# A nanobody against a HicA family toxin

The target is a type II toxin-antitoxin system HicA family toxin from Betaproteobacteria.

Target sequence: MSKKDKLLLRLIGPPAPKDFPWSDLLTVMGHCGFVHRCSGGSHFTFEHHSGFRFTVSRTHPGGILKAYQVRDVLEALTMVGALNGEERNG

Starting nanobody, numbered sequentially along the chain: EVQLVESGGGLVQAGGSLRLSCAASGSTLSTYAMRWYRQAPGKQRELVASIFSDGNIGYVDSVKGRFTISRDNAENTLYLQMNSLKPEDTAVYYCWDVDGDNKDIEYWGQGTQVTVSS

Here is the predicted structure of the unmutated complex.
Amino acid sequence: MSKKDKLLLRLIGPPAPKDFPWSDLLTVMGHCGFVHRCSGGSHFTFEHHSGFRFTVSRTHPGGILKAYQVRDVLEALTMVGALNGEERNG
Amino acid sequence: EVQLVESGGGLVQAGGSLRLSCAASGSTLSTYAMRWYRQAPGKQRELVASIFSDGNIGYVDSVKGRFTISRDNAENTLYLQMNSLKPEDTAVYYCWDVDGDNKDIEYWGQGTQVTVSS
């Protein structure tokens, strides 16, 4: 099991993490097929290679995801099929 | 207290269409994120479609190309247009919203039954 797979499993839970670092989010999203852009130092747009995109704002000075942000990220991962056990045979 | 009310469910033959609506009682739907979920008997509630805070829209693969989520701000209503319905779409459909001031607070509707006969 790769380091990226362990991070993804930690993000998914159960239980949902209360202390997931922003830097680890960027790592997980990259492995799940997203690139990111940041505007104003806090507004991150994640774009999946399928064309799906969404925005998450880093609002915590310590760089930890809030509960609703974990919820939003998991929903985005569900939408692009990243939670179906693996990327389709990349 | 905000209450979400779904409508538009019913019995329809496979291949048919339904349009679900969701309105907030005594309040406005938030502009942050809005979603439709469904729950088939004996299964866990699952995501169907979402409008994200930036306005981007996502669908789970099983409904992609058949369902369309939309919002009408003038009517303060969330919609789910469901076309080419299949028996596997049979479920109670729930709309979902968050509080305008505290995004950790979630609101769920009572649900509307969709039954697709073969």

All structures and binding outcomes here are computational predictions, and none has been measured.

## The loops and the target's helical surface

Q: What does G58I/K103V, in CDR2 and CDR3, do to the starting design?

A: Predicted binding is much weaker. Binder K103 lies against target Y68, and its backbone hydrogen-bonds to target R71, while G58 only grazes target F52 and M79. Valine may be too short to cover Y68, or isoleucine too bulky for a glycine site. The candidate has no reliable pose to settle which.

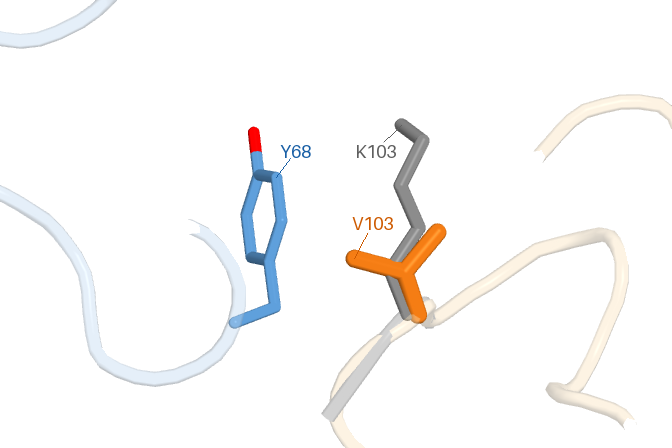
K103V near target Y68, overlaid on the earlier pose, with the old side chain gray, the new one orange and the target blue. Dashes in these pictures mark polar contacts in a single prediction; the discussion ignores those that don't recur across predictions.

Q: How does Y32V/K103W, in CDR1 and CDR3, compare with the current lead, still the starting design?

A: It is predicted to destabilize the complex greatly. Binder Y32 rests against target Y68 and D72 and hydrogen-bonds to D72, which valine's side chain cannot do. Tryptophan also replaces the flexible K103 with a rigid ring. The placement is uncertain, and either mutation could be responsible.

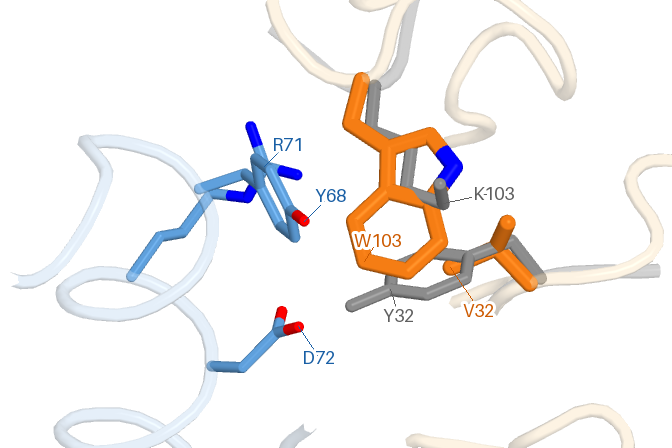
Y32V/K103W overlaid on the earlier pose, with target Y68, R71 and D72.

Q: What follows from R35G/Y59H, in CDR1 and CDR2?

A: The pair is expected to hurt badly. Binder R35 forms salt bridges with target D72 and E75, despite the nearby positive R71, whereas Y59 just brushes target M79. Removing those bridges is a plausible cause, but the pose is unresolved and Y59H may contribute.

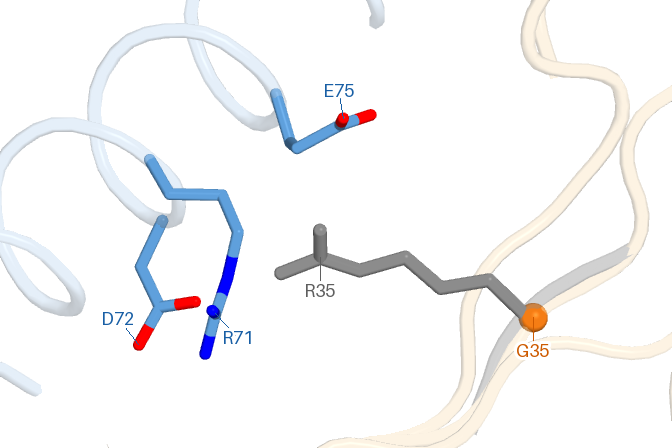
R35G overlaid on the earlier pose, with target R71, D72 and E75.

Q: What about Y59E alone?

A: Predicted binding is weaker, with no dependable pose. The binder tyrosine's faint contact with target M79 does little to explain this. Its ring might instead support the nanobody's own structure.

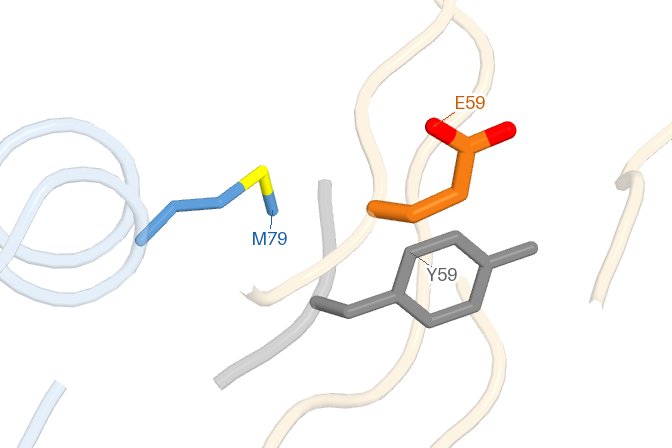
Y59E beside target M79.

Q: What happens when E106D shortens an acid in CDR3?

A: The mutation is expected to hurt a great deal. Binder E106 lies along target R71 and forms a salt bridge with it. Aspartate keeps the charge but is one methylene shorter, so reach probably matters, although the candidate cannot be placed with confidence.

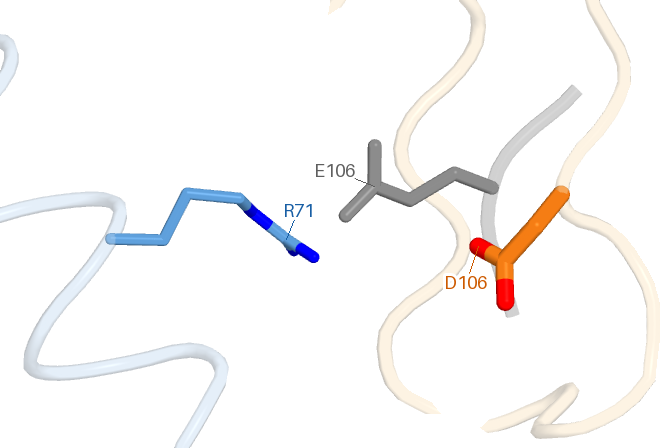
E106D overlaid on the earlier pose, with target R71.

Q: How does Y32N fare on its own?

A: It is predicted to destabilize the complex. Asparagine can hydrogen-bond, but it may be too small to reproduce the tyrosine's contacts with target Y68 and D72. Without a trustworthy pose, that remains an inference.

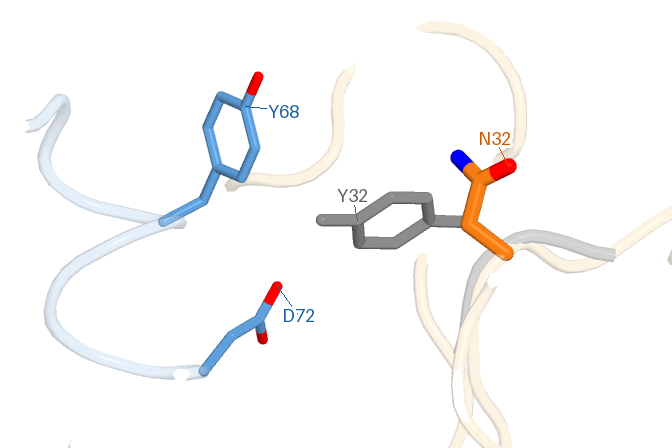
Y32N with target Y68 and D72.

## CDR2 and the target's strand

Q: What is the effect of F52W/D54L?

A: Predicted binding weakens. Binder F52 nestles among target F52, F54, E75, A76 and M79, where strand meets helix. Binder D54 touches target F54 and hydrogen-bonds to the side chain and backbone of T55. Tryptophan may crowd the first site, and leucine cannot make those bonds. No clear pose emerges to separate the effects.

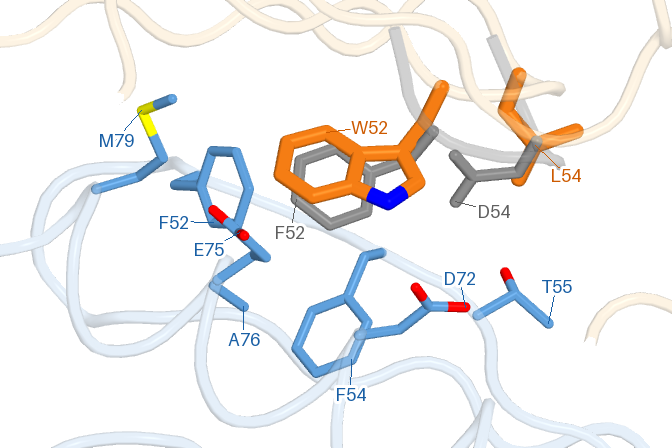
F52W/D54L with target F52, F54, T55, D72, E75, A76 and M79.

Q: Where does S50R/I57V leave the design?

A: Predicted binding is far weaker, and the pose is uncertain. Binder S50 makes only glancing contact with target M79, as I57 does with target F52. A long, charged arginine may not fit in the serine's place, though the valine cannot be excluded as a cause.

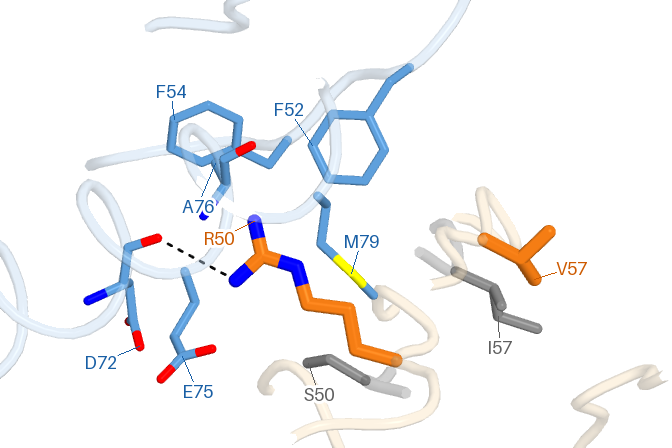
S50R/I57V with target F52, F54, D72, E75, A76 and M79.

Q: What comes of Y32G/N56L, in CDR1 and CDR2?

A: A large destabilization is predicted. Glycine removes the binder ring that meets target Y68 and D72. Binder N56 rests on target R53 and hydrogen-bonds to its backbone, a bond leucine's side chain cannot supply. Both losses could matter, but there is no reliable pose to check.

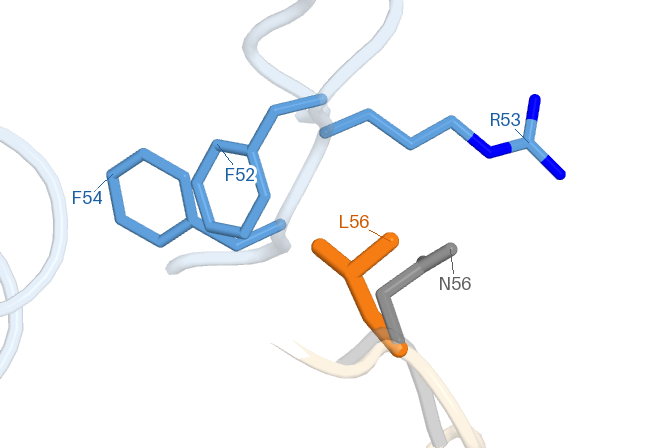
N56L overlaid on the earlier pose, with target F52, R53 and F54.

Q: And F52I/N56I?

A: These mutations are expected to hurt severely, leaving the placement in doubt. Isoleucine at binder position 52 may fill the hydrophobic site less well than a flat ring. At 56 it again puts a nonpolar group where asparagine bonds to the target backbone. Neither effect is isolated.

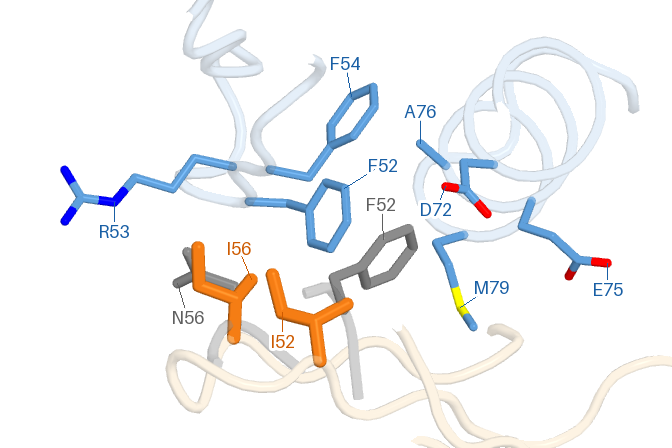
F52I/N56I overlaid on the earlier pose, with target F52, R53, F54, D72, E75, A76 and M79.

Q: What does I57L do?

A: Predicted binding is essentially unchanged, and the current lead stays. Leucine skims target F52 just as isoleucine does. Elsewhere, binder R35 gains contact with target R71 and S50 gains a hydrogen bond to target E75, while Y37 loses its bond to E75. These shifts may offset each other.

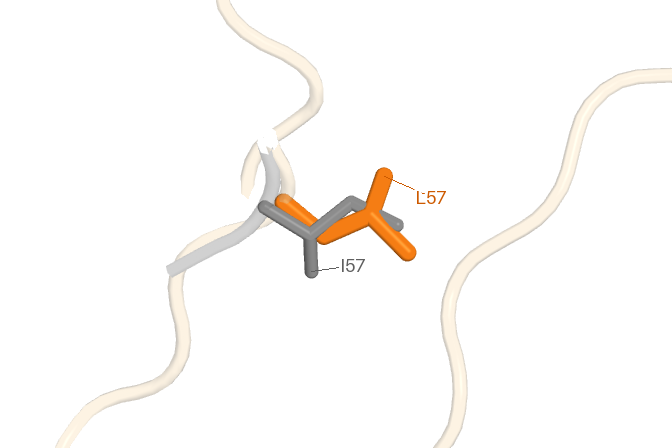
I57L, with no target residue close enough to be drawn.

Q: How does S50G/N56E compare?

A: It is predicted to stabilize the complex and becomes the current lead. Binder G50 still only grazes target M79. E56 gives up asparagine's bond to the backbone of target R53, but lies along R53 and F54 and hydrogen-bonds to both the backbone and side chain of T55.

Binder S53 also gains a bond to the T55 backbone as D54 loses its own, and binder R35 no longer sits close to target R71. Glutamate's longer polar arm seems to suit this strand, although glycine may share the credit.

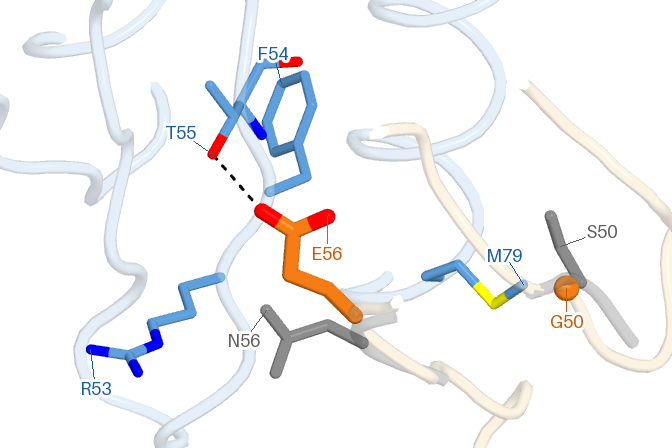
S50G/N56E with target R53, F54, T55 and M79.

## Across the helix and strand

Q: With S50G/N56E carried forward, what does Y32R/D104M do in CDR1 and CDR3?

A: Predicted binding falls sharply. Binder D104 hydrogen-bonds to the backbone of target Y68, a role that suits methionine poorly. Arginine at 32 could in principle pair with target D72, but it replaces the ring and adds positive charge near R71. With the pose undetermined, the cause stays open.

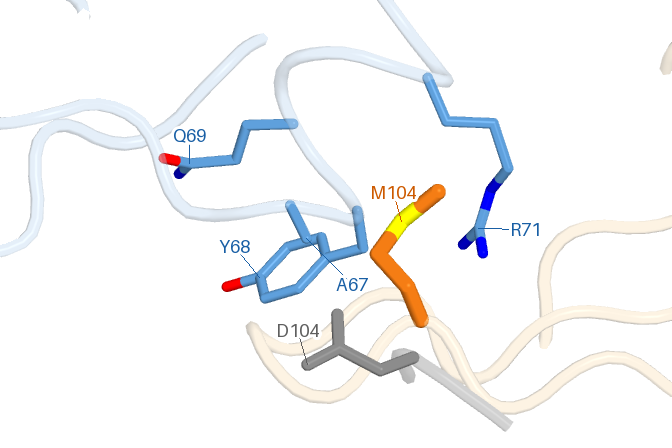
D104M overlaid on the earlier pose, with target A67, Y68, Q69 and R71.

Q: What is the result of S53R in CDR2?

A: It is expected to hurt greatly. In the current lead, binder S53 hydrogen-bonds to the backbone of target T55. Arginine is probably too long to keep that close arrangement, though no convincing pose is available.

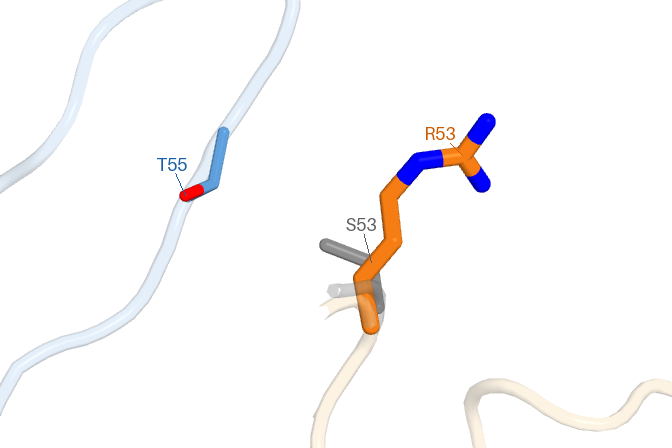
S53R beside target T55.

Q: What happens with W96R in CDR3?

A: Predicted binding is stronger, and this candidate becomes the current lead. Binder W96 lay against target R71. The arginine instead forms a salt bridge with target E75, which apparently outweighs its closeness to the like-charged R71. Binder Y32 also loses its contacts with target Y68 and D72, so those seem dispensable in this arrangement.

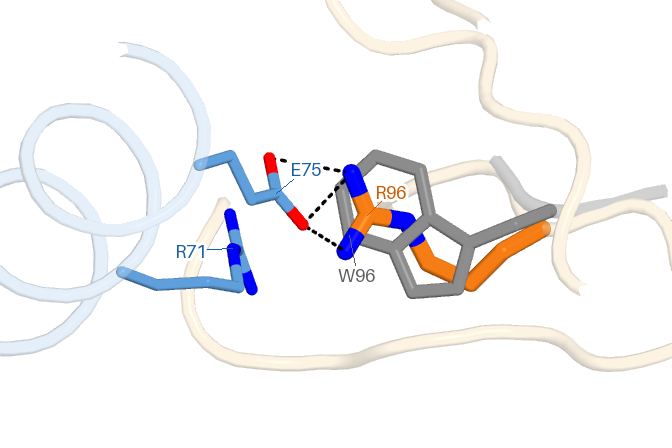
W96R with target R71 and E75.

Q: How does Y59I affect the design that now carries W96R?

A: The mutation is predicted to destabilize the complex strongly, and the pose becomes unreliable. The slight contact between binder Y59 and target M79 again explains little. Since both glutamate and isoleucine fare worse here, the tyrosine may help shape CDR2.

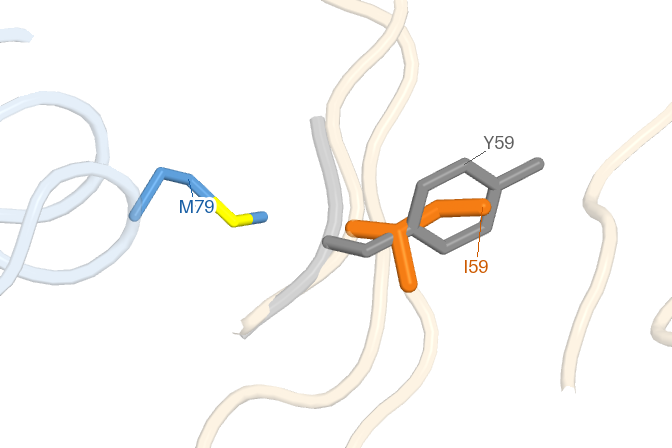
Y59I overlaid on the earlier pose, with target M79.

Q: What does lengthening a CDR2 acid with D54E do?

A: It is expected to help, and the candidate becomes the current lead. Binder D54 hydrogen-bonded to target T55, whereas E54 simply rests against it. Binder framework residue V60 also comes into contact with target M79. A small resettling of the nanobody may be responsible, since the local change alone does not explain the gain.

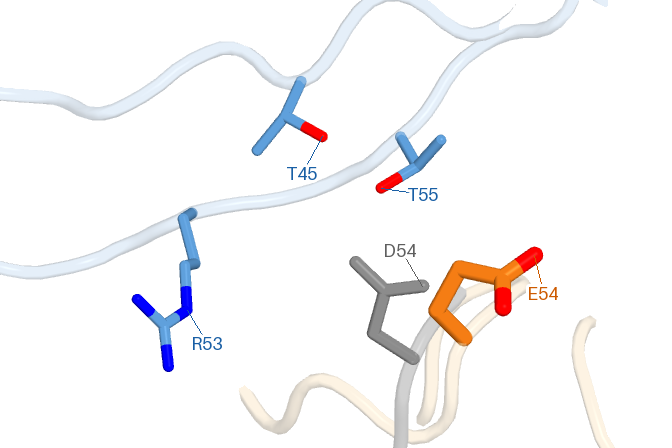
D54E with target T45, R53 and T55.

## What this target wants from a binder

The best design carries S50G/D54E/N56E/W96R. Its predicted binding is much stronger than that of the starting nanobody, and its interface is modelled with confidence.

Final sequence: EVQLVESGGGLVQAGGSLRLSCAASGSTLSTYAMRWYRQAPGKQRELVAGIFSEGEIGYVDSVKGRFTISRDNAENTLYLQMNSLKPEDTAVYYCRDVDGDNKDIEYWGQGTQVTVSS

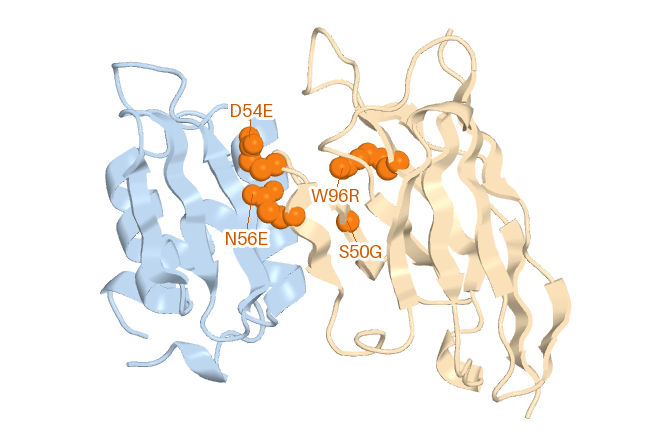
The final complex, with the target pale blue, the binder pale orange and the side chains that differ from the start as orange spheres.

On the helical surface, the predictions favor complementary charges with enough reach. Binder R35 pairs with target D72 and E75, R96 with E75, and E106 with R71. Binder Y37 adds a hydrogen bond to E75, while K103 and D104 hold the region around target Y68.

In the hydrophobic patch, they favor keeping binder F52 against target F52, F54, A76 and M79, with framework L47 and V60 also covering M79. Along the strand, they favor polar side chains: a small serine at binder position 53 and glutamates at 54 and 56, all meeting target T55.

The predictions argue against shortening binder E106, putting arginine at 53, or replacing Y59 despite its slight contact. Y32 is also safer kept, although its contacts fade in the final design. Nonpolar residues at binder positions 54 and 56, arginine at 50, and replacements for R35, F52, K103 or D104 look unfavorable too, but that evidence comes only from paired mutations.